# Antibody Fv variants against a Kineococcus N-acetyltransferase

The target is an N-acetyltransferase from Kineococcus: MSTADDLVVTHDEQAHRWEGRLDGEVVALADYVPRGSSIAMVHTEVDPRHENQGLATKVVDAALADVRARGLKVVPACSFVRLHVRRHAEEYADIL

The starting Fv, with heavy and light chains each numbered sequentially, is: VH: QVQLVQSGAEVKKPGASVKVSCKASGYTFAELDINWVRQAPGQGLEWMGWIWPELGITDYAQKVQGRVTMTADTSTSTAYMDLRSLRSDDTAVYYCAREYDYGEGTMFDVWGQGTTVTVSS VL: DIVMTQTPLSLSVTPGQPASISCKSSQSLYLRYNRYSLYWYLQKPGQPPQLLIYEASNRFSGVPDRFSGSGSGTDFTLKISRVEAEDVGIYYCMQNKYSPPTFGQGTKVEIK

In silico complex, binder last:
């Protein structure tokens, strides 16, 4: 049985999204819109069958780490990312 | 009690600019986003953008991108919306609204009284 | 942008009778834990909008219990069990799951 620790997060640059997969199936995602030196995270989704496993948070955490690694800033446009970032502001201050 | 109080009505000519203020009280202004929403006469509500006052981070509606600047002064607990290159179709009541975190999402729980901006030649 | 469609756009109600307003979104508004990014506002004549219902079914502080919200996915309903004169105004649904946040067109409720 797959667990949250088995989640594989990949960045689809053409689709402008990060996808989280369990057993090859997309179960969470985070969409963005490029804005030059920043990106706007505009939509987050989790498959309801997995909602108690923190998968959307894991995808967003991976996305924010990728933003940091690329030297970019994030605009937390969608409510999920905005709430997440606000609740963890000290952790993400360097990319806001 | 949480309150948002906006500046008074404005009459402008096309091509001018307007700056609407929104003064907050009763909560920690820097911590919660301020959204701006407008309503043309007899029309529905149209979101214009938001600002996170603590960090100065903004996002704007595509329709007004390039013409609007939203700012916040945390020392006076006041948010500002500056709309430039005014047109007659910018005639509207402009509202500020506080975005509050509750449950699994966020909501606009407190609204200012509105500022009427009339653009006419 | 997510399209929010309200029906009816206008509603004329006999005092004391129920009213029902539908709001449909172009995409699911599901957040998690069976909660939805769907909010109902009332704009009384000459006033700013005021929050009535948050996350589809929860009454905001101070809102009378004659107001109730229901629905899931893309289909949501606001009900007023017995319309009173003070309930006159324009009702809007709103979503804030997707950026930008978007509103329905509004439903004008009046007493006949």
């Amino acid at each position: 049985m797959s667990t949250a620790d088995d989640l594989v997060v990949t960045h689809d640059e053409q689709a402008h999204r990060w996808e989280g997969r369990l057993d090859g199936e997309v179960v969470a995602l985070a969409d963005y819109v490029p804005r030059g030196s920043s990106i706007a995270m505009v939509h987050t989704e989790v498959d309801p069958r997995h909602e108690n496993q923190g998968l959307a948070t894991k995808v967003v955490d991976a996305a924010l780490a990728d933003v940091r690694a690329r030297g970019l800033k994030v605009v937390p446009a969608c409510s999920f990312v905005r709430l997440h970032v606000r609740r963890h502001a000290e952790e993400y201050a360097d990319i806001l | 009690q949480v309150q948002l109080v906006q500046s008074g009505a404005e009459v402008k000519k096309p091509g001018a600019s307007v700056k609407v203020s929104c003064k907050a009280s009763g909560y920690t202004f820097a911590e919660l986003d301020i959204n701006w929403v407008r309503q043309a006469p007899g029309q529905g509500l149209e979101w214009m953008g938001w600002i996170w006052p603590e960090l100065g981070i903004t996002d704007y509606a595509q329709k007004v991108q390039g013409r609007v600047t939203m700012t916040a002064d945390t020392s006076t607990s006041t948010a500002y919306m500056d709309l430039r290159s005014l047109r007659s179709d910018d005639t509207a009541v402009y509202y500020c609204a506080r975005e509050y975190d509750y449950g699994e999402g966020t909501m606009f729980d407190v609204w200012g009284q509105g500022t009427t901006v009339t653009v006419s030649s | 942008d997510i399209v929010m469609t309200q029906t009816p756009l206008s509603l004329s109600v006999t005092p004391g009778q129920p009213a029902s307003i539908s709001c449909k979104s172009s995409q699911s508004l599901y957040l998690r834990y069976n909660r939805y990014s769907l909010y109902w506002y009332l704009q009384k004549p000459g006033q700013p909008p005021q929050l009535l219902i948050y996350e589809a079914s929860n009454r905001f502080s101070g809102v009378p219990d004659r107001f109730s919200g229901s629905g899931s996915g893309t289909d949501f309903t606001l009900k007023i069990s017995r319309v009173e004169a003070e309930d006159v105004g324009i009702y809007y649904c709103m979503q804030n799951k997707y950026s930008p946040p978007t509103f329905g067109q509004g439903t004008k409720v009046e007493i006949k």

All structures and binding effects described here are computed, not measured.

## Around target Arg82, Arg86 and Leu96

The first candidate carries heavy W52F/light S99F. Heavy Trp52 rests against target Val85, Arg86 and Leu96, while light Ser99 touches target Val42 and Ala77 and shares a backbone hydrogen bond with the valine. For this pair, the predicted binding verdict is strongly unfavorable, and the starting design stays. No reliable bound structure emerges. A smaller ring may cover the target helix less well, or phenylalanine may crowd the serine's site.

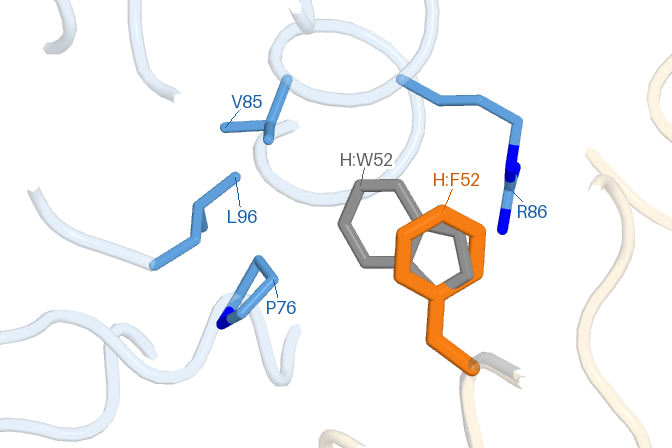
Heavy W52F is overlaid on the earlier pose, with the old side chain gray, the new one orange, and target Pro76, Val85, Arg86 and Leu96 blue. Only one of the repeated predictions is pictured each time, with dashes for its possible hydrogen bonds; the text follows the consensus of the predictions, so the two can differ.

Heavy A30T changes a CDR-H1 alanine that has no lasting contact with the target. With this swap, predicted binding comes out stronger, and the candidate becomes the best design so far. The threonine makes no lasting contact either, so the contacts do not explain the gain.

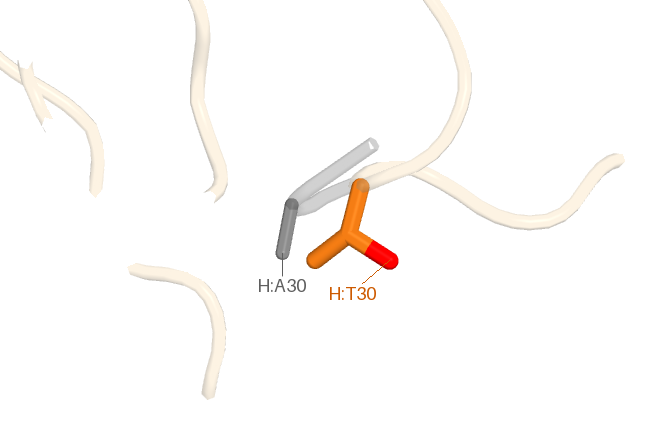
Heavy A30T is shown, with no target residue near enough to draw.

Heavy E99Y/light R32S replaces a glutamate salt-bridged to target Arg82 and an arginine that grazes target Glu51. The computed verdict is a severely impaired binder, and neither swap is kept. The complex cannot be placed with confidence. Losing the charge opposite target Arg82 is a plausible cause, although the light-chain swap may contribute.

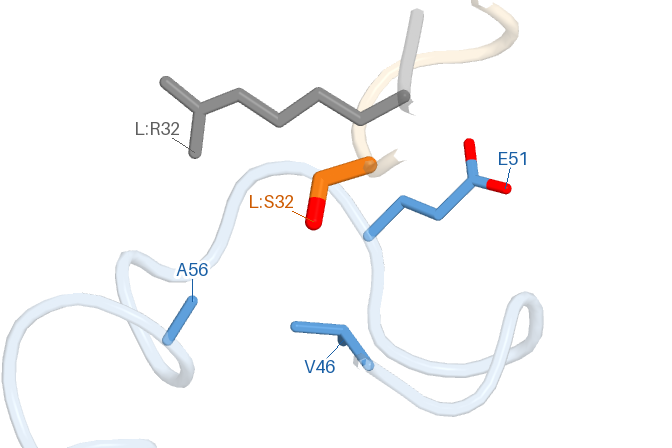
Light R32S is shown with target Val46, Glu51 and Ala56.

In heavy L55D/light N96G, the original leucine only brushes target Leu96, and the asparagine has a backbone hydrogen bond with target Ser79. There is reason to expect that these swaps make binding much weaker, so both are dropped. The binding geometry is uncertain. Aspartate may suit a hydrophobic neighbor poorly, and glycine may loosen this part of CDR-L3.

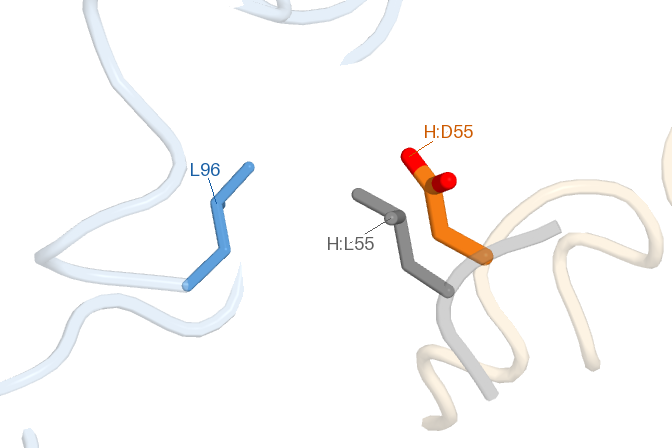
Heavy L55D is shown beside target Leu96.

Heavy E31A/D33A alters CDR-H1, where Glu31 lightly touches target Arg86 and Asp33 forms salt bridges with target Arg82 and Arg86. Predicted affinity falls far below that of the best design so far, which stands. No dependable complex is obtained. Alanine cannot balance the arginines' charge, making heavy Asp33 the likelier loss, though it is not tested alone.

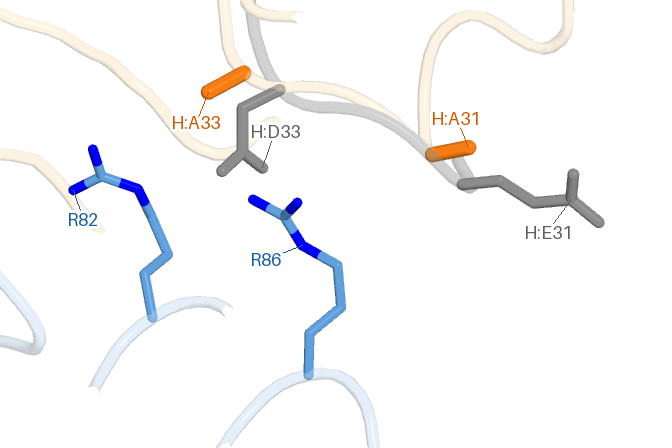
Heavy E31A/D33A is shown with target Arg82 and Arg86.

## Heavy Trp50 and the light-chain loops

Heavy W50D/light S99V changes the tryptophan lying against target Pro76 and Arg82, together with the serine beside target Val42 and Ala77. The predicted call is greatly reduced binding, and the candidate is set aside. Its contacts cannot be assigned. Aspartate probably cannot replace the broad indole surface, even near an arginine, and branched valine may disturb the serine's backbone pairing.

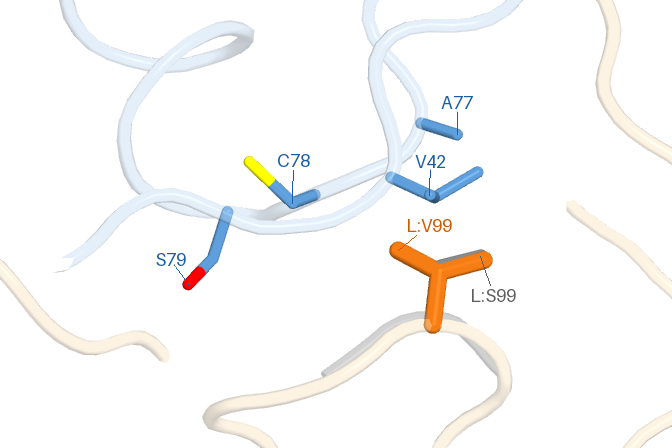
Light S99V is overlaid on the earlier pose beside target Val42, Ala77, Cys78 and Ser79.

Heavy W50E/light Y98Q replaces the same tryptophan and a tyrosine that leans on target His43. Looking at these swaps, the computed verdict is strongly unfavorable, and neither is retained. Again, no trustworthy structure results. Both exchange an aromatic ring for a flexible polar chain, suggesting that flat packing surface matters at one or both sites.

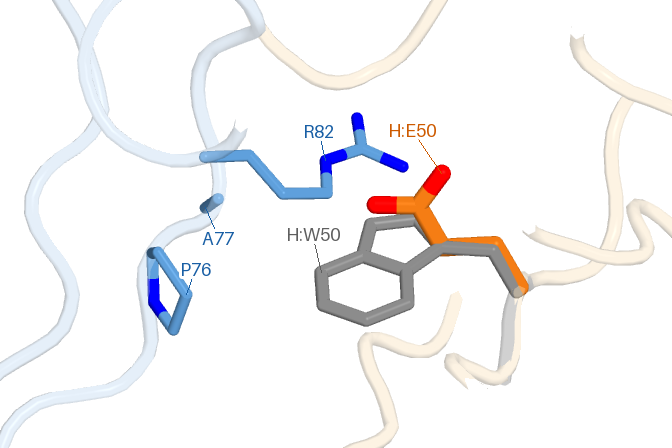
Heavy W50E is overlaid on the earlier pose beside target Pro76, Ala77 and Arg82.

Light Y33D/K97G changes a tyrosine in contact with target Asn52 and a lysine salt-bridged to target Glu45. With this pair, modelled binding comes out far stronger than for the best design so far, and both swaps are carried forward. Light Asp33 still touches target Asn52 and now hydrogen bonds to its backbone, while light Gly97 makes a backbone hydrogen bond to target His43.

Elsewhere, light Leu31 pairs backbone to backbone with target Val46, light Arg32 settles against that valine, and the heavy Gly103 backbone bonds to target Arg87. Smaller side chains may let the loops seat more closely, outweighing the lost salt bridge, but neither swap can be credited alone.

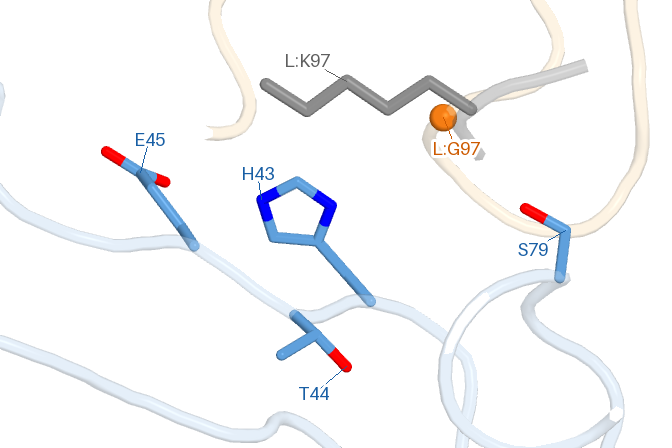
Light K97G is shown with target His43, Thr44, Glu45 and Ser79.

## The target's Ser79 helix and His43 strand

Heavy D33K/T106V replaces the aspartate bridging target Arg82 and Arg86 and a threonine lying against target Ser79 and Leu83. The verdict is a binder predicted to be severely impaired, so the previous design stays. The Fv has no well-defined placement. Lysine would likely repel the arginines, consistent with the earlier alanine candidate, while the effect of removing the threonine hydroxyl remains unresolved.

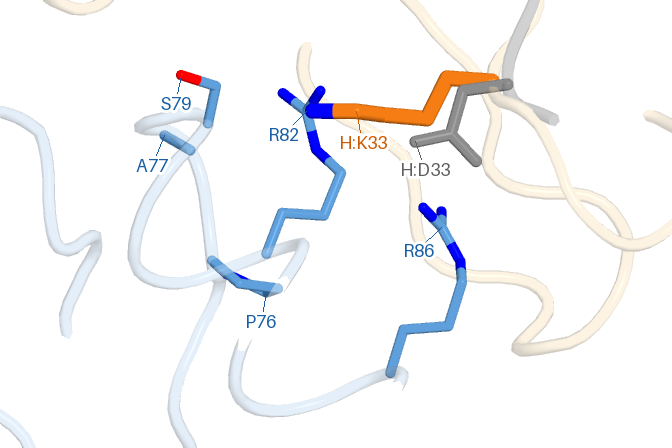
Heavy D33K is overlaid on the earlier pose near target Ser79, Arg82 and Arg86.

In heavy G105S/light L31P, the original glycine skims target Leu83, and the leucine shares a backbone hydrogen bond with target Val46. There is reason to expect binding that is neither appreciably stronger nor weaker, and the swaps are not adopted. Heavy Ser105 grazes target Ser79 and Leu83. Light Pro31, which has no amide hydrogen, only brushes target Val46.

Light Tyr30 trades its hydrogen bond to target Glu51 for one to the target Val46 backbone and also touches target Glu45. Heavy Glu104 reaches target Phe80, while light Asp33 loses its packing against target Asn52. These gains and losses may roughly cancel.

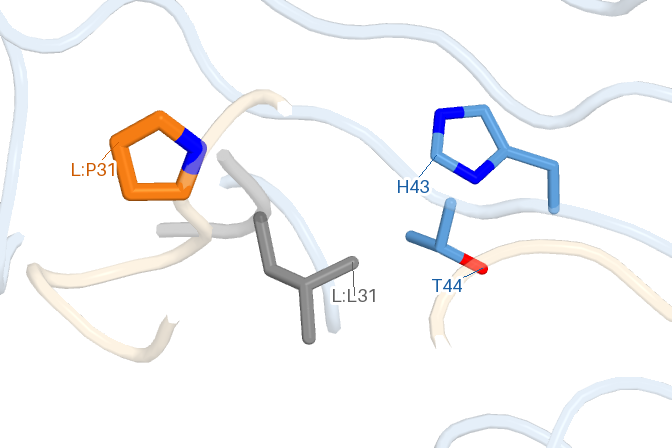
Light L31P is shown with target His43 and Thr44.

Light R32F/G97Y changes an arginine now resting on target Val46 and Phe80 and the glycine whose backbone bonds to target His43. This variant's predicted affinity decreases relative to the best design so far, which is retained. Light Phe32 lies against target Glu51 instead, and light Tyr97 keeps the backbone bond while pressing against the histidine.

The bond from light Leu31 to target Val46 disappears, as does the packing of heavy Trp52 against target Arg82 and heavy Thr106 against target Ser79. Added bulk may shift the Fv, although the two swaps cannot be separated here.

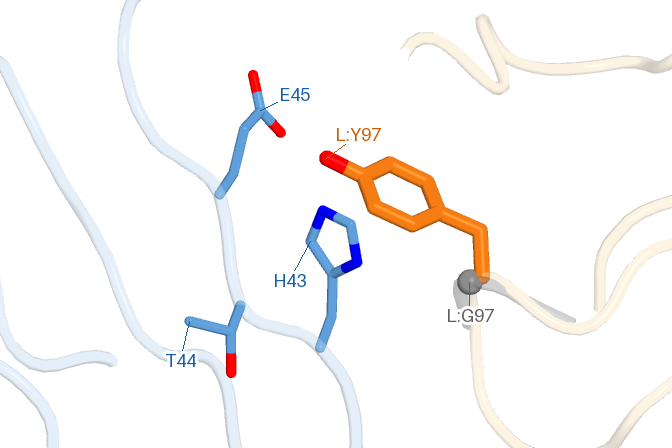
Light G97Y is shown with target His43, Thr44 and Glu45.

## CDR-L1 and the other contact loops

Heavy W50E/light D33W replaces the tryptophan covering target Pro76, Ala77 and Arg82 and the aspartate bonded to the target Asn52 backbone. The predicted call is sharply reduced binding, and both swaps are discarded. No credible bound arrangement is found. Every candidate with an acid at heavy 50 fares badly, which points to lost indole packing, though each has a second swap and tryptophan may crowd light 33 here.

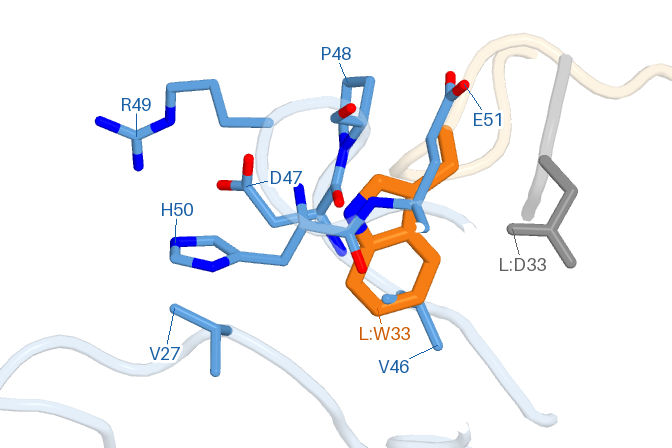
Light D33W is overlaid on the earlier pose near target Val27 and Val46 through Glu51.

Light Y30Q changes a tyrosine that lies against target Pro48 and hydrogen bonds to target Glu51. Looking at this swap, the predicted verdict is unfavorable, and tyrosine stays. Glutamine retains only the proline contact. Light Leu31 also loses its bond to target Val46, and light Asp33 loses both its bond and its packing with target Asn52. The ring may therefore help position the whole loop.

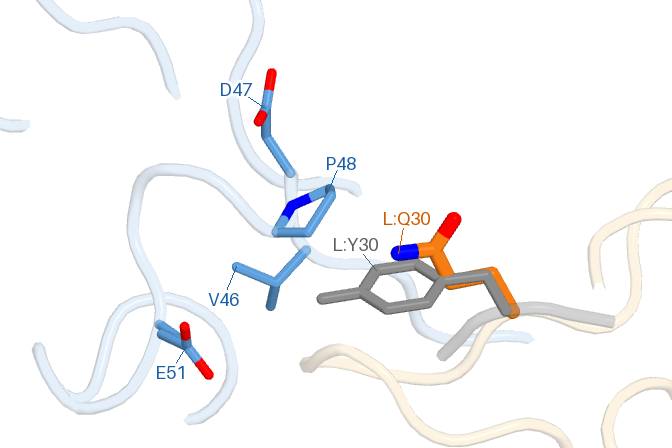
Light Y30Q is shown with target Val46, Asp47, Pro48 and Glu51.

Heavy D101E/light R32F replaces an aspartate touching target Leu83 and the arginine against target Val46 and Phe80. With these swaps, computed binding comes out stronger, giving a new best design so far. Heavy Glu101 contacts target Leu83 and Arg86, forming a salt bridge to the arginine that the aspartate also has in the starting design. Light Phe32 fits against target Val46, Ala56 and Phe80, and heavy Trp52 regains contact with target Leu96.

The longer acid may reach its partner more easily, and the phenyl ring plausibly suits the hydrophobic patch, but their shares are unknown. Because light R32F also occurs in the weaker candidate with light G97Y, its value may depend on leaving room at light 97.

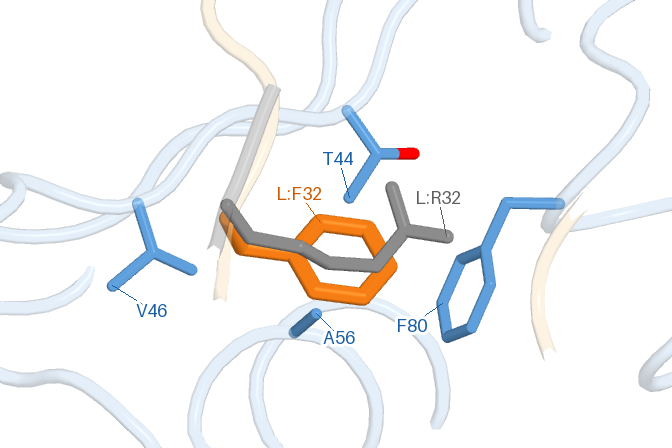
Light R32F is shown with target Thr44, Val46, Ala56 and Phe80.

Light G97V puts a branched side chain on the residue whose backbone bonds to target His43. The variant's predicted affinity is lower than that of the best design so far, and glycine is kept. Valine preserves the bond, so the contacts do not explain the decline. A need for space or backbone flexibility would fit the results with lysine, tyrosine and valine alike.

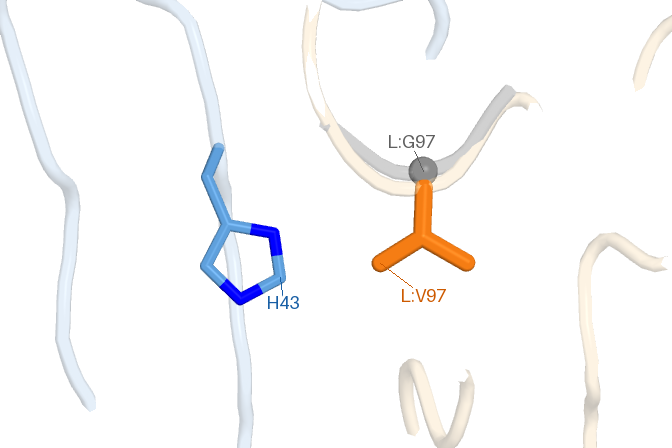
Light G97V is shown beside target His43.

## The whole interface

The best design overall carries heavy A30T/D101E and light R32F/Y33D/K97G. It has a confidently modelled interface and is predicted to bind far more strongly than the start.

Its sequence is: VH: QVQLVQSGAEVKKPGASVKVSCKASGYTFTELDINWVRQAPGQGLEWMGWIWPELGITDYAQKVQGRVTMTADTSTSTAYMDLRSLRSDDTAVYYCAREYEYGEGTMFDVWGQGTTVTVSS VL: DIVMTQTPLSLSVTPGQPASISCKSSQSLYLFDNRYSLYWYLQKPGQPPQLLIYEASNRFSGVPDRFSGSGSGTDFTLKISRVEAEDVGIYYCMQNGYSPPTFGQGTKVEIK

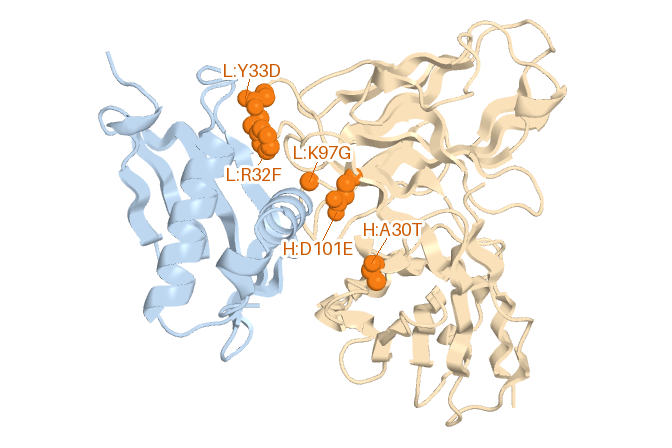
The final complex is shown with the target pale blue, the binder pale orange and the side chains that differ from the start as orange spheres.

The predictions favor acidic side chains at heavy 33, 99 and 101, facing target Arg82 and Arg86, with tryptophans at heavy 50 and 52 covering the surface around target Pro76 and Val85. Threonine is preferred to alanine at heavy 30, for reasons the contacts leave open.

On the light chain, they favor tyrosine at 30 against target Pro48, phenylalanine at 32 on the patch around target Phe80, and aspartate at 33 beside target Asn52. Light Gly97, Tyr98 and Ser99 suit the target strand at Val42 and His43, where backbone hydrogen bonds hold the loop close.

The predictions argue against removing or reversing the charges facing the arginines, replacing the contacting tryptophans or light Tyr30 and Tyr98, and adding bulk at light 97 or 99. Only the preferences at heavy 30, light 30 and light 97 rest on single swaps, and the others are inferred from pairs.